Student: The target is the beta-like region of a DNA polymerase from Methanospirillum hungatei: MYVKNIQEIPLNNSRIKDAIERYLTLIRKKYEDRIEEFILYGSVARSENNEKSDVNLLTIGTDDSCEVEFDIIGLSFDVFMETGIDISPKYRSRKQFDEYCSFSFLQNVIHDGVRIA

The starting binder is a nanobody, numbered sequentially along its chain: QVQLQESGGGLVQAGGSLKLSCTASGLSSSIEVMGWFRQIARKKREFVASINIGDGKTNYLDSVKGRFIISRDDAKNTLYLQMNSLKPEDTAVYYCAAGLVLSRRGDYLLFLYWGQGTQVTVSS

Backbone model:
């Protein structure tokens, strides 16, 4: 269950905004139509973060292979080198996400998730 | 550096109209959506309207549908909100915002950048 969400990232975290933009750009450039959505969760999504907080991002795509997850870990490292922000990536295919949505981890991600319609 | 500047707010009689403008500078090519929010003093900001830059898809708060029209001028990098049939409950500070589209359907938005706000006051 998605919750509509509006997120203002605190001003002193302008690097977090840059990191999120860059990360999404890199993933979309590589995978294009194979990415269905991103879900921001955790302390940044709740506006409870500090300067050392990881940015937790779940990527949902069409591919079932683990190759995508390895690639996004590499892309998150590239973002860290450029911005100093540690993005903690997770990947699930749409099939995996729908199959496991009742698990407590994914329910916490959905509960924390930022979504605006 | 991203800067969003609202203008066009003011005092208007109930039933009247106002058009808000938002001039954007410094937006990267990765920005995919712009929108308007409003805030009554000491309350949470509430979404009013959005327009997706790529396909022009719009979304509206239910209470403003049919009265407010969001649009943008790509050449001037300017976002507009035409507000018609204004009611006293529309009184708020209106904020321009810009952000990212997190889903392919265009229905999951993340707003990262915000303007300073412009006051709209609707008198009875």
């Amino acid at each position: 269950m998605y919750v509509k969400n509006i997120q203002e990232i605190p001003l002193n975290n302008s690097r977090i905004k840059d990191a999120i933009e860059r990360y999404l750009t890199l993933i979309r450039k590589k995978y294009e139509d194979r990415i269905e959505e991103f879900i921001l969760y955790g302390s940044v999504a709740r506006s409870e973060n500090n300067e050392k907080s990881d940015v937790n991002l779940l990527t949902i795509g069409t591919d079932d292979s683990c190759e995508v997850e390895f690639d996004i870990i590499g892309l998150s490292f590239d973002v860290f080198m450029e911005t100093g922000i540690d993005i903690s990536p997770k990947y699930r295919s749409r099939k995996q996400f729908d199959e496991y949505c009742s698990f407590s981890f994914l329910q916490n991600v959905i509960h924390d998730g930022v979504r605006i319609a | 550096q991203v800067q969003l500047q609202e203008s066009g707010g003011g005092l208007v009689q109930a039933g009247g109209s106002l058009k808000l403008s938002c001039t954007a500078s410094g937006l990267s090519s990765s920005i995919e959506v712009m929108g308007w929010f409003r805030q009554i003093a000491r309350k949470k900001r509430e979404f009013v309207a959005s327009i997706n830059i790529g396909d022009g898809k719009t979304n509206y708060l239910d209470s403003v549908k049919g009265r407010f029209i969001i649009s943008r001028d790509d050449a001037k990098n300017t976002l507009y909100l035409q507000m018609n049939s204004l009611k006293p409950e529309d009184t708020a500070v209106y904020y321009c915002a810009a952000g990212l589209v997190l889903s392919r359907r265009g229905d999951y938005l993340l707003f990262l950048y915000w303007g300073q706000g412009t006051q709209v006051t609707v008198s009875s």

How does it sit?

Tutor: All structures and binding outcomes here are computed, not measured. CDR3 makes most contacts, pairing its backbone with the target's strand at E36 and F38 and packing against the target's helix at K17 and E21. CDR1 reaches target E21 and R28, while the framework meets target I6 and E8. Each step tests binder substitutions against the parent sequence, meaning the best design so far.

Student: Binder D107, in CDR3, forms a salt bridge with target R115. How does D107F stack up against the parent sequence?

Tutor: Behind it in predicted binding, with no reliable pose. Phenylalanine cannot keep the charge pairing, which may explain the loss.

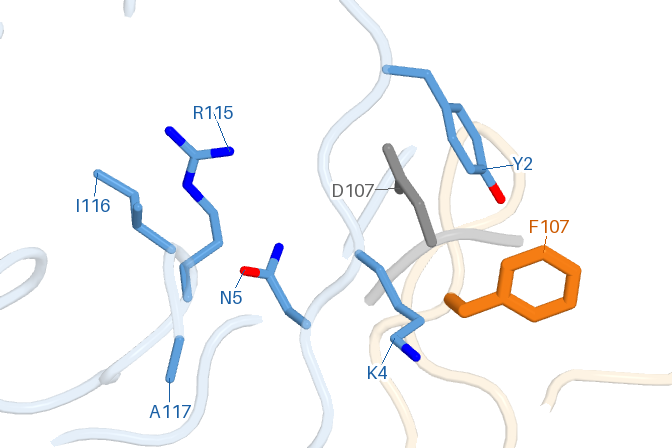
D107F near target K4, N5 and R115, with the old side chain gray, the new one orange and target residues blue. These views use one predicted model apiece and draw its polar contacts as dashes; the text goes by what most predictions agree on, which may be fewer bonds.

Student: In CDR3, S103 grazes target R28, E36 and E37, L109 grazes target N5, and Y113 packs against target K17 and E21, hydrogen-bonding to the latter. Does S103Q/L109N/Y113L leave binding unchanged?

Tutor: No, predicted binding falls sharply, and the model finds no convincing arrangement. Losing the tyrosine's hydrogen bond could matter, but the three effects cannot be separated.

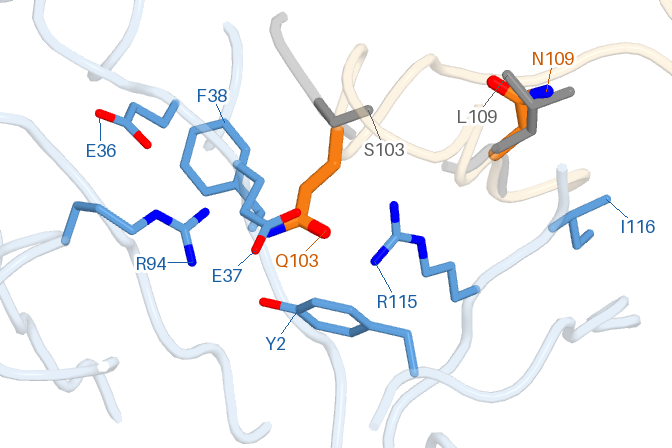
S103Q and L109N, overlaid on the parent pose, near target E36, E37 and F38.

Student: Also in CDR3, V101 makes a backbone hydrogen bond to target R28. R104 lies against target D33, I35 and E36, with a salt bridge and hydrogen bond to D33 and backbone pairing with E36. Is it true that V101I/R104N would impair recognition?

Tutor: Not true; predicted recognition improves greatly, and this becomes the parent sequence. I101 keeps its backbone bond, and N104 holds only target E36. Binder S103 now packs against target E37, and binder R105 forms a salt bridge with it, despite approaching the like-charged target R94. Perhaps the loop settles better along the strand, though neither substitution earns the credit alone.

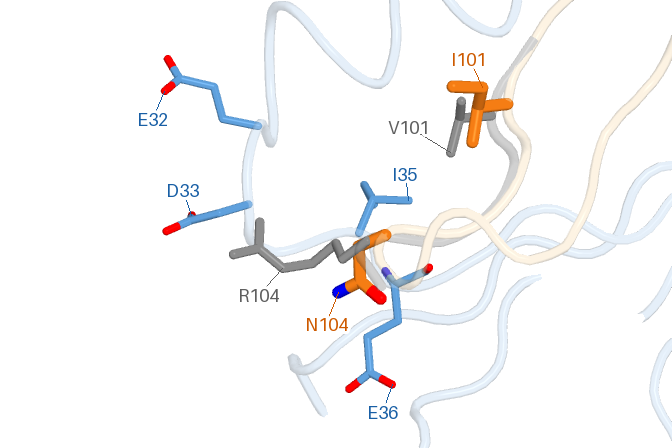
V101I and R104N with target D33, I35 and E36.

Student: CDR3's L112 touches target I9, K17 and E21, with a backbone hydrogen bond to K17. Suppose someone swapped in L112M. Would that be an upgrade?

Tutor: Yes, a predicted upgrade, and it is carried forward. Methionine keeps those contacts and adds target I20, probably because its longer, flexible chain reaches further into the hydrophobic patch. Framework F37 and R45 also pick up contacts with target E8.

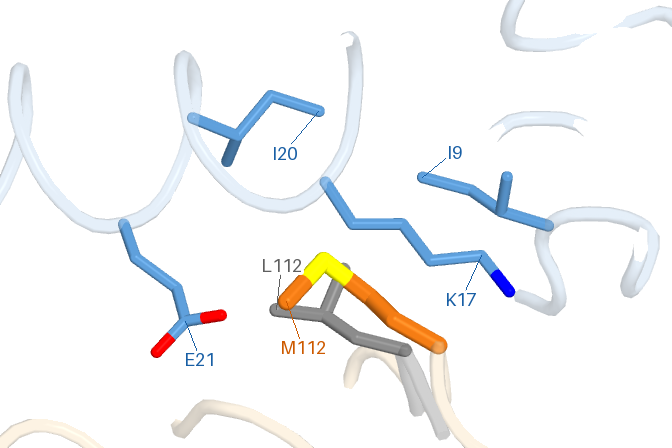
L112M among target I9, K17, I20 and E21.

Student: Binder L102 and N104 pack and pair backbones with target F38 and E36, respectively. F111, further along CDR3, rests on target I6 and pairs with the backbone of Q7 and I9. If I ordered L102F/N104A/F111S, should I expect better or worse binding?

Tutor: Much worse is the prediction, without a dependable pose. Serine removes a large hydrophobic surface and phenylalanine may crowd position 102, but any of the three could be responsible.

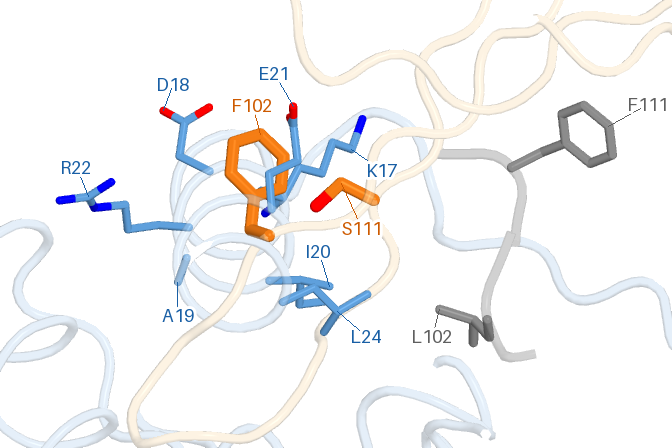
L102F and F111S, overlaid on the parent pose, with target K17, I20, E21 and L24.

Student: Binder N104 sits against target E36. How does N104D compare with the parent sequence?

Tutor: Far behind in the predictions, and its placement is uncertain. Aspartate is nearly the same shape as asparagine, so the likely trouble is a negative charge beside the target's acidic E36 and E37.

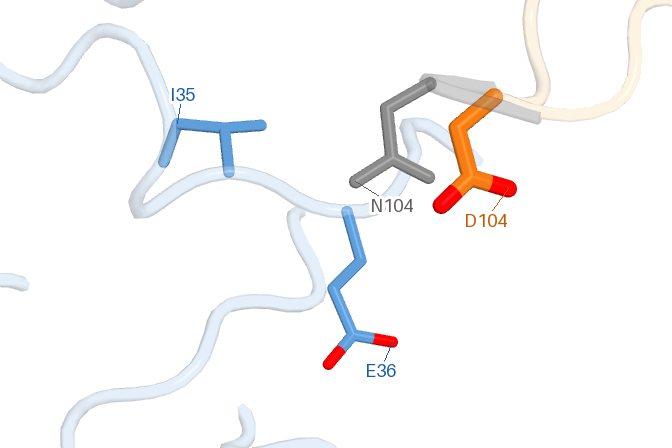
N104D, overlaid on the parent pose, beside target I35 and E36.

Student: I53, in CDR2, has no consistent contact with the target. Does I53V leave binding unchanged?

Tutor: Yes, essentially unchanged in the model. Valine makes no steady contact either, so trimming a methyl group here seems harmless. The parent sequence stays as it is.

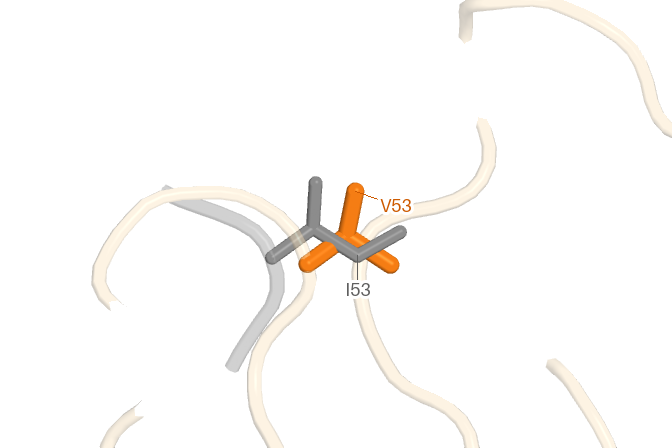
I53V, with no target residue near enough to draw.

Student: CDR3's L100 packs against target E21. True or false: L100K would impair recognition?

Tutor: True, predicted recognition suffers badly, and no trustworthy pose emerges. Lysine beside glutamate looks attractive, but burying a charge where leucine packed may cost more than a salt bridge could repay.

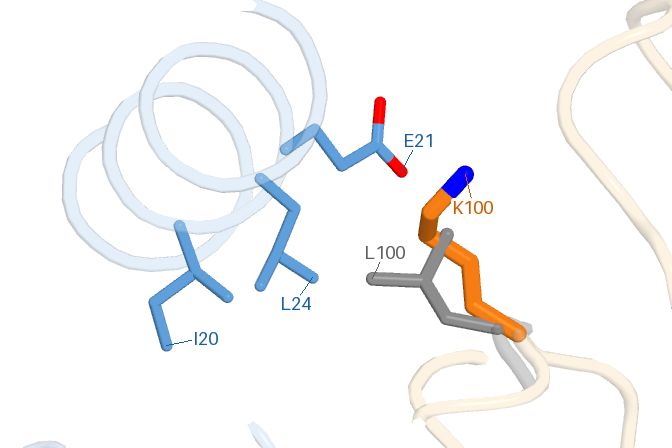
L100K near target I20, E21 and L24.

Student: Binder E32, in CDR1, forms a salt bridge with target R28, I53 makes no steady contact, and L102 packs and pairs with target F38. Would swapping in E32Q/I53V/L102M be an upgrade?

Tutor: Yes, the predictions favor it, and all three enter the parent sequence. Q32 hydrogen-bonds to target R28, V53 stays clear, and M102 retains leucine's contacts. Since I53V alone made little difference, the gain probably involves the other two, but the contacts don't explain it.

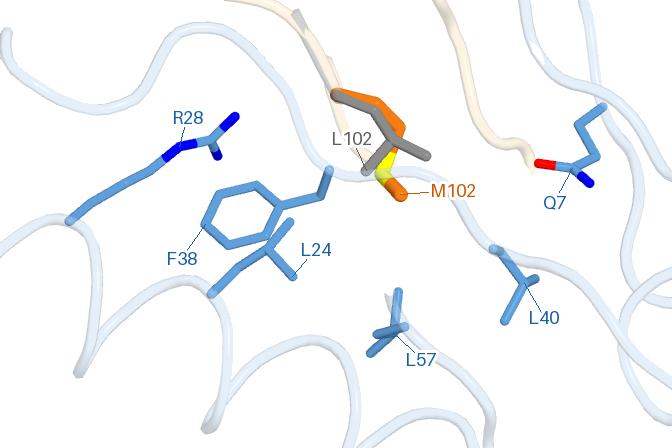
L102M with target L24, R28, F38 and L40.

Student: Back to binder L100, against target E21. If I ordered L100Y, would it bind better or worse?

Tutor: Worse; predicted binding drops. Tyrosine hydrogen-bonds to target E21 and packs against it and L24, and binder Y108 gains target E37. However, binder M112 and Y113 lose their packing on E21, and binder R105 loses its bond to target Y2. The ring seems to displace its neighbors, so we keep leucine.

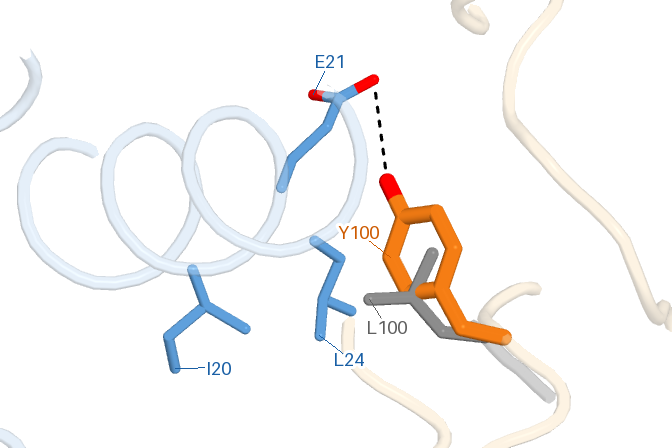
L100Y beside target I20, E21 and L24.

Student: In CDR3, S103 touches target E37, L110 nestles among target Q7, I9 and L40, and Y113 holds target K17 and E21. Where does S103R/L110Y/Y113S stand against the parent sequence?

Tutor: Far behind it, by prediction, with no settled pose. Tyrosine may be too large at 110, and serine removes the ring at 113, but neither effect is isolated from S103R.

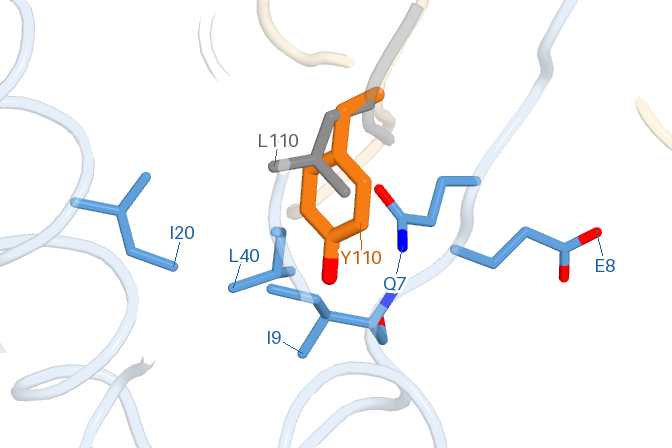
L110Y, overlaid on the parent pose, near target Q7, I9 and L40.

Student: In the current parent sequence, CDR3's G106 skims target Y2 and V3. D107 packs on target K4 and pairs backbones with K4 and N5, close to the like-charged E37. Y108 lies against target N5, Q7 and I39, hydrogen-bonding to Q7 and the backbone of L40. Does G106D/D107T/Y108N leave binding unchanged?

Tutor: No, computed binding goes down a long way. D106 still only skims the target and T107 keeps the K4 and N5 contacts, but N108 retains just N5. Binder K57, D62 and R105 also release target M1 and Y2. The missing tyrosine is a plausible cause, though it is not tested alone.

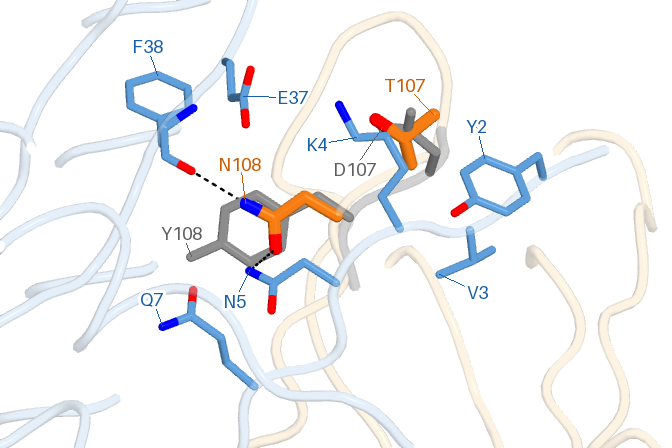
D107T and Y108N with target K4, N5, Q7 and E37.

Student: Binder F111 lies along target I6, Q7 and I9, M112 contacts target I9, K17, I20 and E21, and Y113 holds K17 and E21. My claim is that F111H/M112Y/Y113R would impair recognition. True?

Tutor: True, the predicted impairment is severe, and the binder cannot be placed reliably. More polar side chains throughout this stretch probably spoil its packing, and arginine could repel target K17. The individual effects remain unknown.

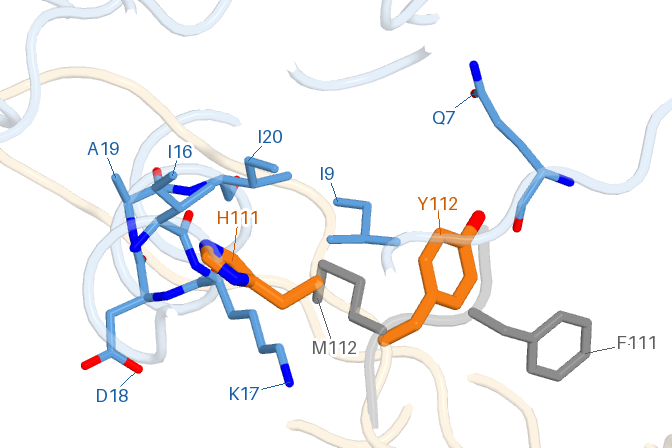
F111H and M112Y, overlaid on the parent pose, near target Q7, I9, K17 and I20.

Student: Binder Q32 hydrogen-bonds to target R28. Suppose someone swapped in Q32K. Is that an upgrade?

Tutor: No, more of a wash in the predictions, so glutamine stays. Lysine has no steady target contact, while binder N59 gains target M1 and binder D62 loses it. The bond to R28 appears dispensable.

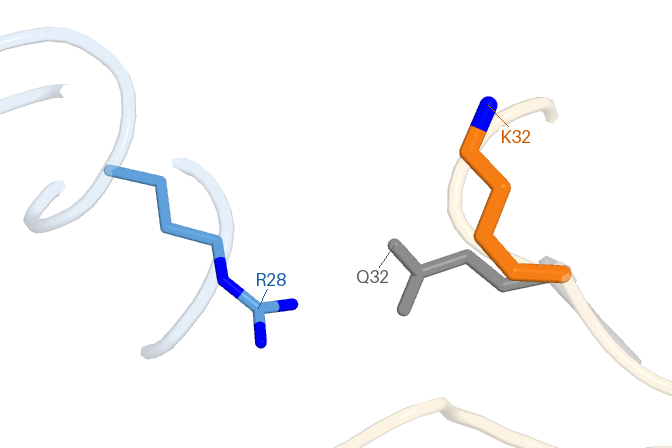
Q32K near target R28.

Student: Binder F111 packs on target I6 and pairs backbones with Q7 and I9. Before I order F111V, does it bind better or worse?

Tutor: Far worse, the model predicts, with no credible pose. Valine is hydrophobic and suits strands, so the ring's size and shape probably matter. That also fits the losses in the combinations containing serine or histidine here.

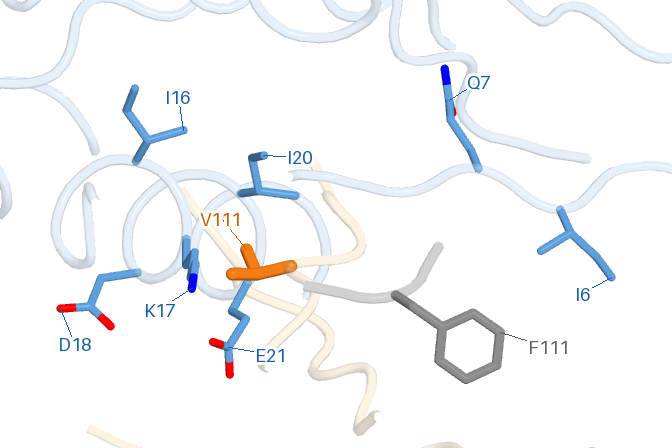
F111V, overlaid on the parent pose, near target I6, Q7 and K17.

Student: CDR1's I31 brushes target E21, binder N104 pairs with target E36, and binder L110 packs among target Q7, I9 and L40. How does I31K/N104H/L110I stack up against the parent sequence?

Tutor: Far behind in predicted binding, and the pose is uncertain. Histidine adds bulk and isoleucine branches closer to the backbone. Either might disturb the fit, as might the new lysine.

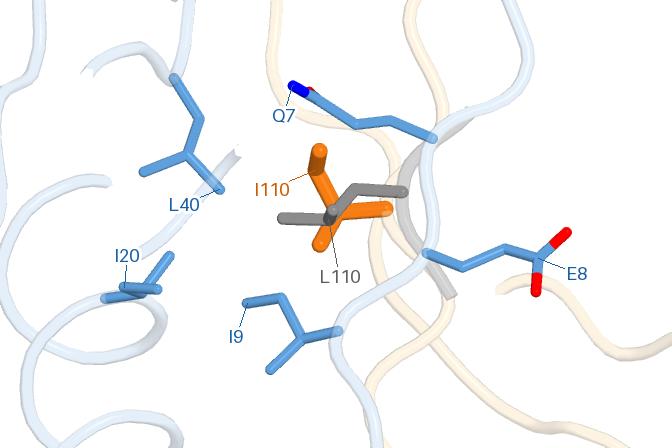
L110I, overlaid on the parent pose, near target Q7, I9 and L40.

Student: Which design comes out best overall?

Tutor: The one carrying E32Q/I53V/V101I/L102M/R104N/L112M, which has a confidently modelled interface and far better predicted binding than the start: QVQLQESGGGLVQAGGSLKLSCTASGLSSSIQVMGWFRQIARKKREFVASINVGDGKTNYLDSVKGRFIISRDDAKNTLYLQMNSLKPEDTAVYYCAAGLIMSNRGDYLLFMYWGQGTQVTVSS

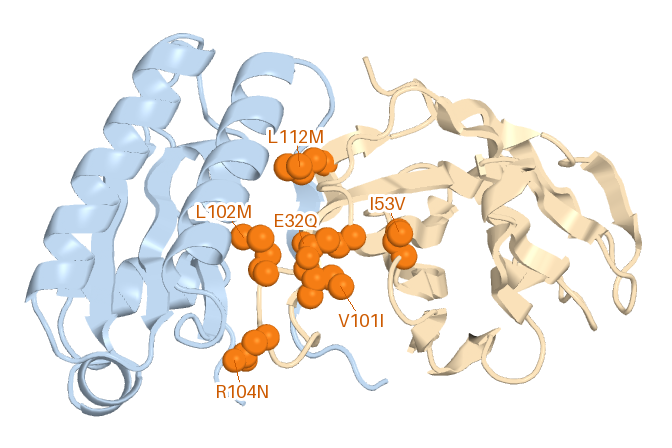
The final complex, with the target pale blue, the binder pale orange and side chains changed from the start as orange spheres.

Student: So what does this target want from a binder?

Tutor: The predictions favor a CDR3 that pairs its backbone with two target segments: binder 102 and 104 with F38 and E36, and binder 107, 109 and 111 with the stretch from K4 to I9. Single substitutions support leucine at 100, phenylalanine at 111, methionine at 112 to reach target I20, and neutral asparagine over aspartate at 104.

With evidence only from combinations, they also favor isoleucine at 101, methionine at 102, leucine at 110, and tyrosines at 108 and 113 that both pack and hydrogen-bond. Binder R105 supplies a positive partner for target E37, while positions 32 and 53 look tolerant. The changes to avoid are a negative charge at 104, lysine or a bulky ring at 100, a smaller side chain at 111, and probably phenylalanine at 107.